# Shaping an antibody interface on a heavy-metal-associated domain

The target is a heavy-metal-associated domain-containing protein from Geothrix, and the sequence used may be just one domain of it.

Target sequence: MSSSITLSVPTMTCGHCVSTIRKALLGLGLAEARIDLKAKEVRIAAPASAVPGVLAALSAEGYPATTL

Starting antibody Fv: VH: QVQLVQSGAEVKKPGSSVKVSCKASGGTSGISADIWVRQAPGQGLEWMGRIIAELGRINYAQKFQGRVTITADKSTTTAYMELSSLRSEDTAVYYCARMYYDGYLYGMSDWGQGTLVTVSS VL: DIQMTQSPSTLSASVGDRVTITCRASQSVFSYLAWYQQKPGKAPKLLIYKASSLHSGVPSRFSGSGSGTEFTLTISSLQPDDFATYYCQQTAGRTSTFGQGTKLEIK

Predicted structure:
């Protein structure tokens, strides 16, 4: 069963941030992710086992994240 | 428990290169970053770069861009840091360290013993 | 690169004292700050990650606080084992930086 996982991404402060984050998520096969710039949140439909890879990919771009 | 074991001390001439190895043994699960940090005698810690081997992602500190190359060999669980065009200012202890994305988030919880590199004419 | 500035550079204190070390960032690092302890001839040891989370096995007399650009490491009652050099590190960026260190000496 796949669940919705929400990540807090406090360094996501502008439209360029959203574009970079979306590109990183696409590289992981997460094309359906919802990115909320106002809330500084990213929502993905993925199992919990995928979270470390998402955190690593975002961190490499300067967008460290935590799960909510 | 993970142990990070680094290659032995080296003495180098200015203008040469050095390659330091960092072999991981023991087990942890999950994705990790291999990080390189140096410390000149009597000085503070200086972050050099990071590789996330599982993702093929590498980042270098601006100061070392163009002189440092960080690689990893997954078959031997060994990371490498090569620094070229050595100067006397590069005399330092070089550390490898690890950060894990399923545990101690955004902190380097495992460290190697350090490798002294001396650059002298 | 994000500049990290620690104060004081050297601190003299006695066993039992409450000690505070400050770290300032040149721009917001949010809560992405770690603290390390290093003794002579040894690799650094992680104390605190994400500004205030205590690493496993670290005594509870160590605590971290702050966010944004200003952070503190506090030792509530100094023990003989705590005389060392302390470093902060920002982990918010694509690259990382350390503060210059604070040497904690016995008075």
């Amino acid at each position: 069963m796949s669940s919705s996982i929400t990540l807090s991404v406090p360094t996501m402060t502008c439209g360029h941030c959203v574009s970079t984050i979306r590109k990183a998520l696409l590289g992981l096969g997460l094309a359906e992710a919802r990115i909320d710039l106002k809330a500084k949140e990213v929502r993905i439909a993925a199992p919990a086992s995928a979270v470390p890879g998402v955190l690593a990919a975002l961190s490499a771009e300067g967008y460290p994240a935590t799960t909510l | 428990q993970v142990q990070l074991v680094q290659s032995g001390a080296e003495v180098k001439k200015p203008g040469s290169s050095v390659k330091v190895s960092c072999k991981a043994s023991g087990g942890t699960s999950g994705i990790s970053a291999d990080i390189w940090v140096r410390q000149a005698p009597g000085q503070g810690l200086e972050w050099m770069g990071r590789i996330i081997a599982e993702l093929g992602r590498i980042n270098y500190a601006q100061k070392f861009q163009g002189r440092v190359t960080i690689t990893a060999d997954k078959s031997t669980t060994t990371a490498y840091m090569e620094l070229s065009s050595l100067r006397s200012e590069d005399t330092a202890v070089y550390y490898c360290a690890r950060m894990y994305y399923d545990g101690y988030l955004y902190g380097m919880s495992d460290w190697g013993q350090g490798t002294l590199v001396t650059v002298s004419s | 690169d994000i500049q990290m500035t620690q104060s004081p550079s050297t601190l003299s204190a006695s066993v039992g004292d409450r000690v505070t070390i400050t770290c300032r960032a040149s721009q917001s690092v949010f809560s992405y700050l770690a603290w390390y302890q290093q003794k002579p001839g040894k690799a650094p040891k992680l104390l605190i990650y994400k500004a205030s989370s205590l690493h496993s096995g670290v005594p509870s007399r160590f605590s971290g606080s702050g966010s944004g650009t200003e952070f503190t490491l506090t030792i509530s009652s100094l023990q003989p084992d705590d005389f060392a050099t302390y470093y902060c590190q920002q982990t918010a960026g694509r690259t990382s930086t350390f503060g210059q260190g604070t040497k904690l000496e016995i008075k």

The site comprises a helical face (Pro52, Gly53, Leu55, Ala56, Ala57, Ser59, Ala60, Glu61) and neighbouring loops (Pro10, Thr11, Gly62, Pro64, Ala65, Thr66). Antibody residues are marked VH or VL and numbered sequentially along each chain; unmarked residues are the target's.

All structures and outcomes here are computed, not measured in an assay. Each mutant is made from, and compared with, the best design so far, called the baseline.

## VH arginine 57 to asparagine, VL phenylalanine 30 to aspartate, VL alanine 92 to glutamate

In this mutant, predicted recognition of the target is far poorer than in the baseline. VH Arg57 normally forms a salt bridge with Glu61, VL Phe30 lies against Pro10 and Thr11, and VL Ala92 grazes Gly62 and Pro64. The mutant has no reliable placement. Losing a positive charge and adding acids beside largely nonpolar surface could both contribute.

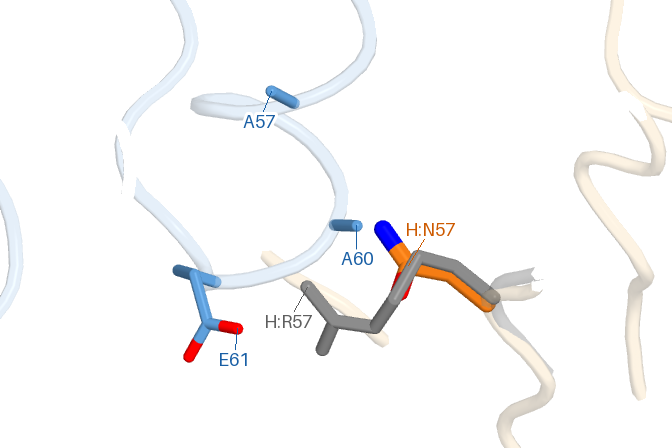
VH arginine 57 to asparagine, overlaid on the baseline pose near Ala57, Ala60 and Glu61, with the old side chain gray, the new one orange and target residues blue. Each close-up shows one of several predicted models, with close polar atoms joined by dashes; the description keeps to bonds found in a majority of the models.

## VH tyrosine 101 to leucine, VH leucine 105 to histidine, VL arginine 94 to tyrosine

These changes bring a probable severe impairment. In the baseline, VH Tyr101 covers Pro52, Leu55, Ala56 and Ser59, VH Leu105 meets Leu55, and VL Arg94 pairs with Glu61. No dependable binding mode emerges, and the loss cannot be divided among the changes.

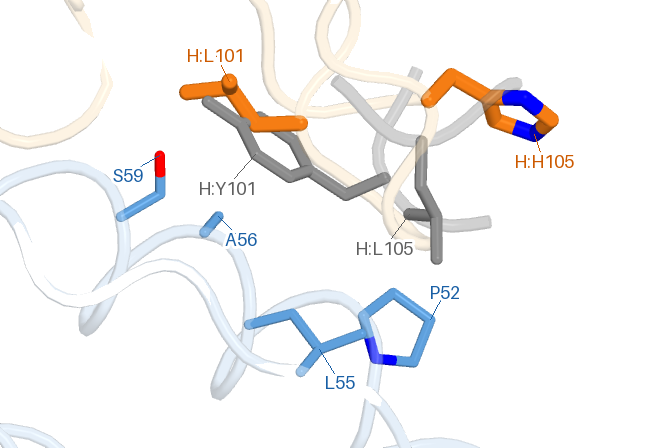
VH tyrosine 101 to leucine and leucine 105 to histidine, with Pro52, Leu55, Ala56 and Ser59.

## VH arginine 50 to tyrosine, VH arginine 57 to asparagine

The antibody with this pair is predicted to underperform the baseline by a wide margin. VH Arg50 only brushes Ser59 and Ala60, whereas VH Arg57 rests on Ala60 and pairs with Glu61. The mutant's position is uncertain, so the broken salt bridge is only a suspect.

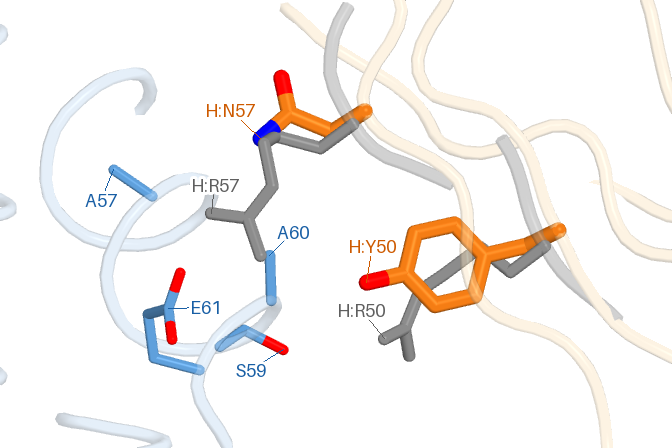
VH arginine 50 to tyrosine and arginine 57 to asparagine, overlaid on the baseline pose near Ala57, Ser59, Ala60 and Glu61.

## VL phenylalanine 30 to methionine

The predicted outcome of this change is a loss of affinity. VL Met30 still reaches Pro10 and Thr11, so the contacts alone do not explain it. A rigid ring may fit against proline better than a flexible chain does.

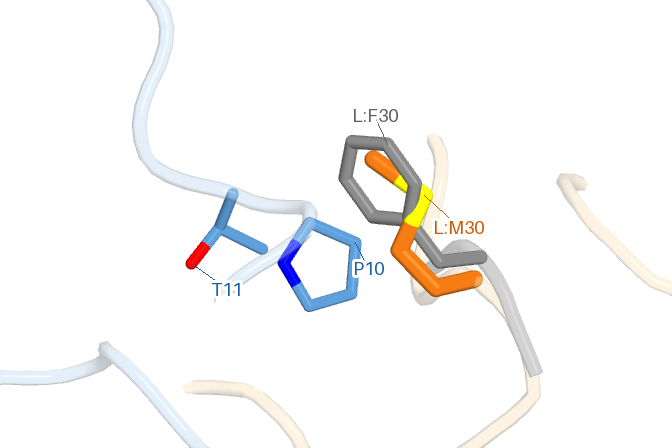
VL phenylalanine 30 to methionine, with Pro10 and Thr11.

## VH isoleucine 31 to arginine, VL phenylalanine 30 to tryptophan

With these changes, modelled recognition is far poorer than in the baseline, and no clear pose forms. VH Ile31 ordinarily sits on Pro52, Gly53 and Ala56, a patch offering arginine no countercharge. Tryptophan may also be too bulky beside Pro10 and Thr11; either change could be responsible.

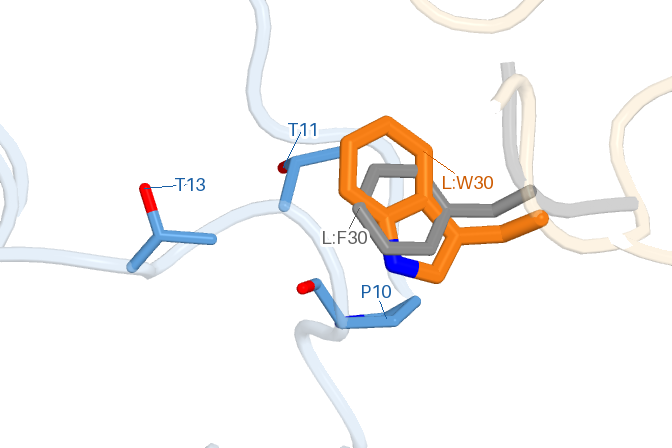
VL phenylalanine 30 to tryptophan, with Pro10, Thr11 and Thr13.

## VH leucine 55 to proline, VH arginine 57 to asparagine

This pair is a probable impairment. VH Pro55 gives up leucine's hold on Ala56 and Ala57, and VH Asn57 keeps Ala60 but loses the Glu61 salt bridge. New contact between VH Ile52 and Ala60 apparently cannot compensate. Every mutant carrying VH Asn57 has fared worse, though always alongside other changes.

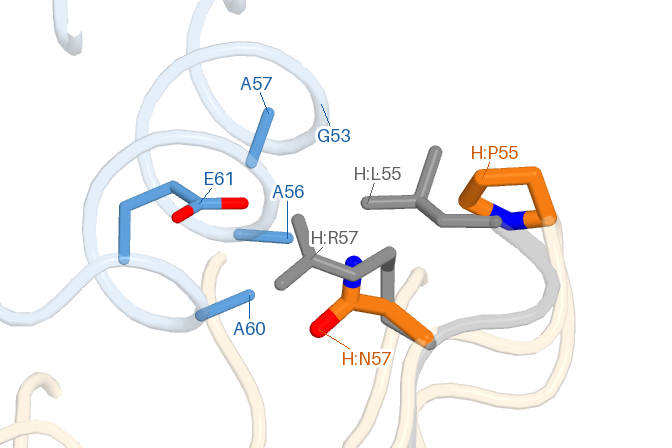
VH leucine 55 to proline and arginine 57 to asparagine, with Gly53, Ala56, Ala57, Ala60 and Glu61.

## VL tyrosine 32 to phenylalanine

The antibody with VL Phe32 is predicted to outbind the baseline, and it becomes the new one. The ring stays against Pro10 and Pro64, while the hydrogen bond to the Pro64 backbone disappears. A buried hydroxyl must repay the cost of shedding water, and this one may not have done so.

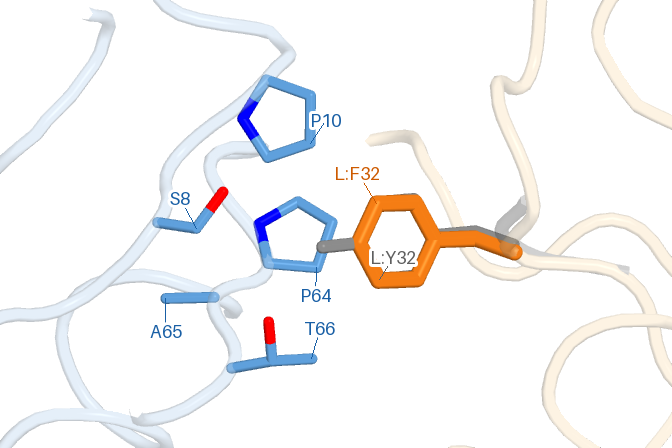
VL tyrosine 32 to phenylalanine, with Ser8, Pro10, Pro64, Ala65 and Thr66.

## VH tyrosine 101 to tryptophan

The prediction for this mutant is essentially unchanged affinity, so the baseline stands. VH Trp101 covers the same helical patch and adds a hydrogen bond to Ser59, while VH Arg50 gains one to that residue's backbone. A larger ring fits, but the extra bonds bring no evident benefit.

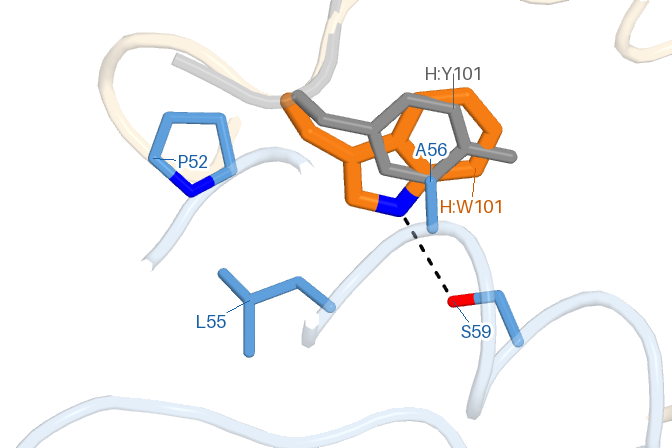
VH tyrosine 101 to tryptophan, with Pro52, Leu55, Ala56 and Ser59.

## VH arginine 50 to tyrosine, VH tyrosine 101 to phenylalanine, VH aspartate 102 to valine

In this mutant, predicted recognition improves over the baseline, and all three changes are carried forward. VH Phe101 retains the helical patch, VH Tyr50 remains marginal at Ser59 and Ala60, and VH Val102 touches Pro52 more lightly than aspartate did. VL Arg94 loses its salt bridge to Glu61. The contacts do not explain the gain, although a less polar surface may suit this helix.

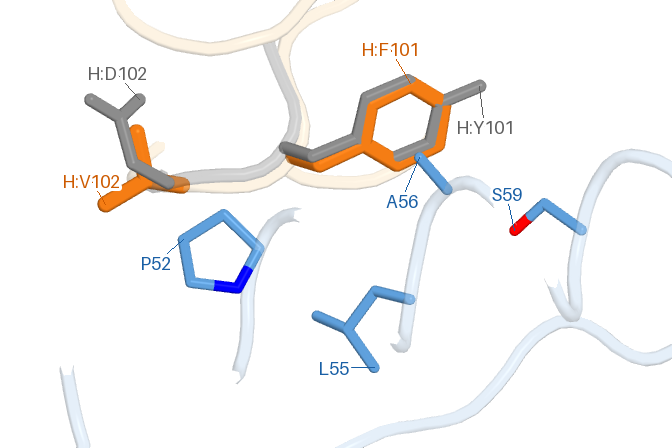
VH tyrosine 101 to phenylalanine and aspartate 102 to valine, with Pro52, Leu55, Ala56 and Ser59.

## VL alanine 92 to valine

This change is probably a wash and is not kept. Alanine skims Thr11, Gly62 and Pro64; valine settles firmly on Pro64, but VH Phe101 loses contact with Ser59. The effects may cancel.

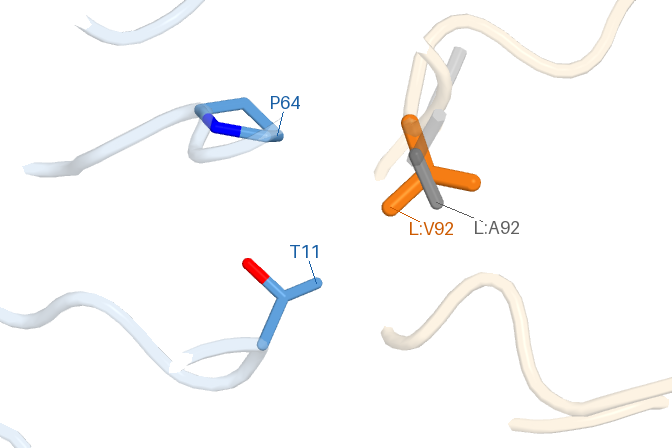
VL alanine 92 to valine, with Thr11 and Pro64.

## VH tyrosine 50 to arginine, VL phenylalanine 30 to threonine

The antibody with these changes is expected to underperform the baseline. The restored VH Arg50 hydrogen-bonds to the Ser59 backbone, while the smaller VL Thr30 keeps Pro10 but loses Thr11. As with methionine, losing the ring may be costly, though the reversion could share the blame.

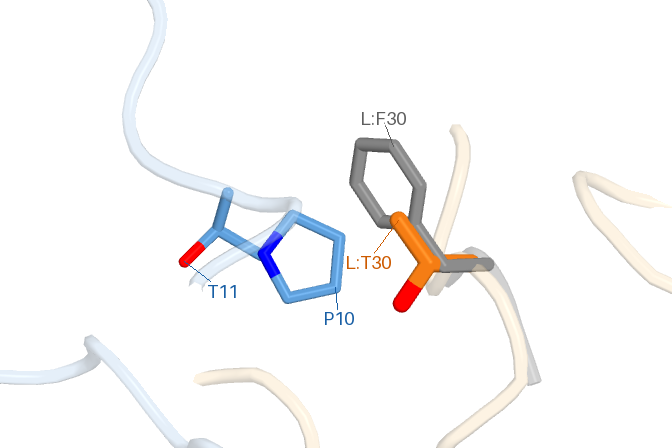
VL phenylalanine 30 to threonine, with Pro10 and Thr11.

## VH tyrosine 50 to threonine, VL threonine 91 to valine, VL arginine 94 to tyrosine

The predicted outcome here is a large loss of affinity. The antibody shifts, VH Thr50 loses the light contact with Ser59 and Ala60, and VH Leu105 leaves Leu55. VL Val91 grazes Pro64 as threonine did. VL Tyr94 still meets Glu61 but cannot offset its charge, one possible cause among several.

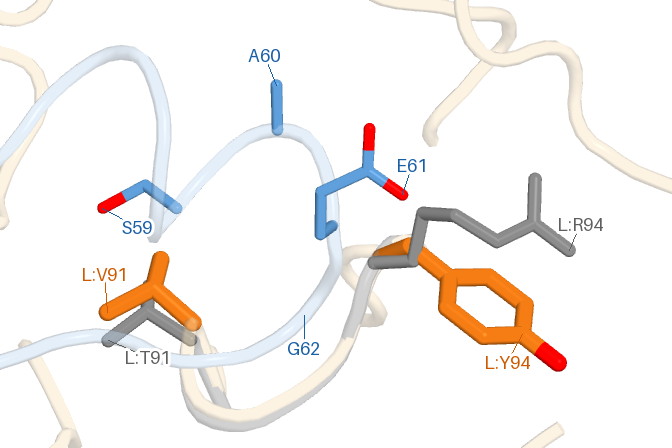
VL threonine 91 to valine and arginine 94 to tyrosine, with Ser59, Ala60, Glu61 and Gly62.

## VH valine 102 to serine, VH leucine 105 to isoleucine, VL glycine 93 to proline

In this mutant, computed recognition about equals that of the baseline, which is retained. VH Ser102 stays marginal at Pro52, and VL Pro93 brushes Gly62 but no longer Ser59. VH Ile105 lets go of Leu55, yet VH Tyr104 now lies against Leu7, Val51 and Leu55, perhaps making up the difference.

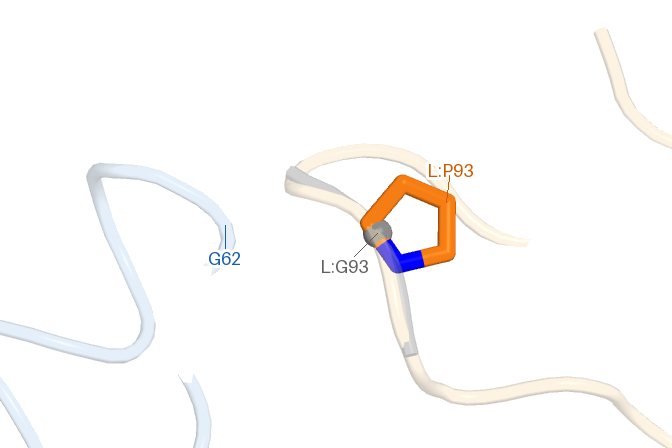
VL glycine 93 to proline, with Gly62.

## VH asparagine 59 to tyrosine, VH tyrosine 106 to isoleucine

This pair is a probable major impairment. VH Tyr59 preserves a hydrogen bond to the Ala60 backbone and adds packing there. VH Ile106, however, forfeits tyrosine's packing on Pro64 and Ala65 and its hydrogen bonds to Ser59 and the Ala65 backbone. VH Leu105 also leaves Leu55, while VH Gly103 gains hydrogen bonds to Thr67. Losing VH Tyr106 seems the likelier cause.

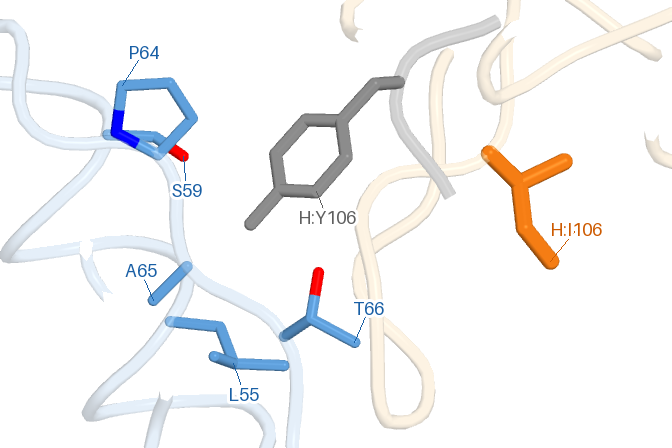
VH tyrosine 106 to isoleucine, with Leu55, Ser59, Pro64, Ala65 and Thr66.

## VH glycine 30 to glutamate, VH leucine 105 to proline

The antibody with this pair is predicted to outbind the baseline, and both changes are kept. VH Glu30 reaches Pro52, where glycine made no lasting contact. VH Val102 also closes on Pro52 as VH Phe101 leaves it. VH Pro105 gives up Leu55 but may stiffen CDR-H3. Neither change can be credited alone.

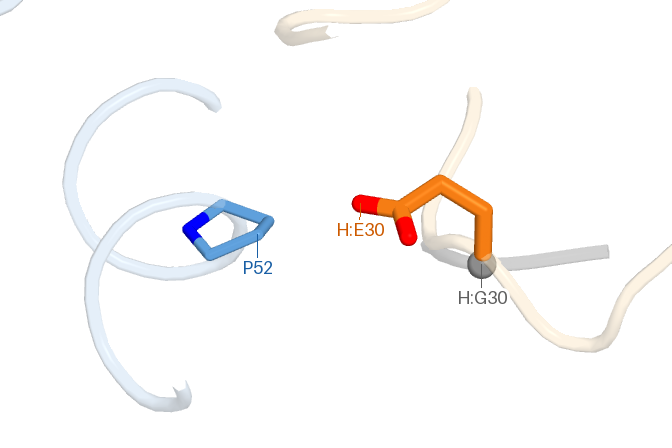
VH glycine 30 to glutamate, with Pro52.

## What the target wants

The best design carries VH Glu30, Tyr50, Phe101, Val102 and Pro105, with VL Phe32. Its interface is confidently modelled, and it is predicted to bind far better than the starting antibody.

Final sequence: VH: QVQLVQSGAEVKKPGSSVKVSCKASGGTSEISADIWVRQAPGQGLEWMGYIIAELGRINYAQKFQGRVTITADKSTTTAYMELSSLRSEDTAVYYCARMYFVGYPYGMSDWGQGTLVTVSS VL: DIQMTQSPSTLSASVGDRVTITCRASQSVFSFLAWYQQKPGKAPKLLIYKASSLHSGVPSRFSGSGSGTEFTLTISSLQPDDFATYYCQQTAGRTSTFGQGTKLEIK

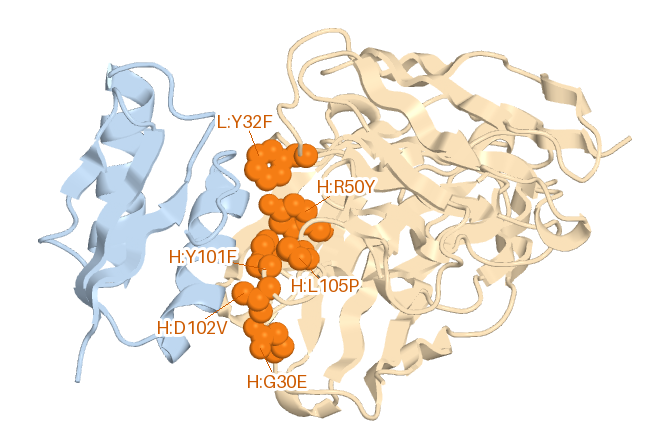
The final complex, with the target pale blue, the antibody pale orange and side chains that differ from the start as orange spheres.

The predictions favor nonpolar cover for the helix: VH Ile31, Ile52 and Leu55 around Ala56, and an aromatic ring at VH 101 over Leu55, Ala56 and Ser59. VH Glu30 and Val102 meet Pro52, while VH 105 need not touch the target.

On the loops, they favor phenylalanine at VL 30 and VL 32, against Pro10, Thr11 and Pro64, with VH Tyr106 on Pro64 and Ala65. At the helix end, they favor keeping VH Arg57 paired with Glu61 and VL Arg94 beside it, with VH Asn59 bonded to the Ala60 backbone.

They argue against replacing VL Phe30 and, less certainly because the evidence comes from combined changes, against removing either arginine, replacing VH Tyr106 or putting a charge at VH 31. Extra hydrogen bonds alone bring no dependable predicted gain on this largely nonpolar site.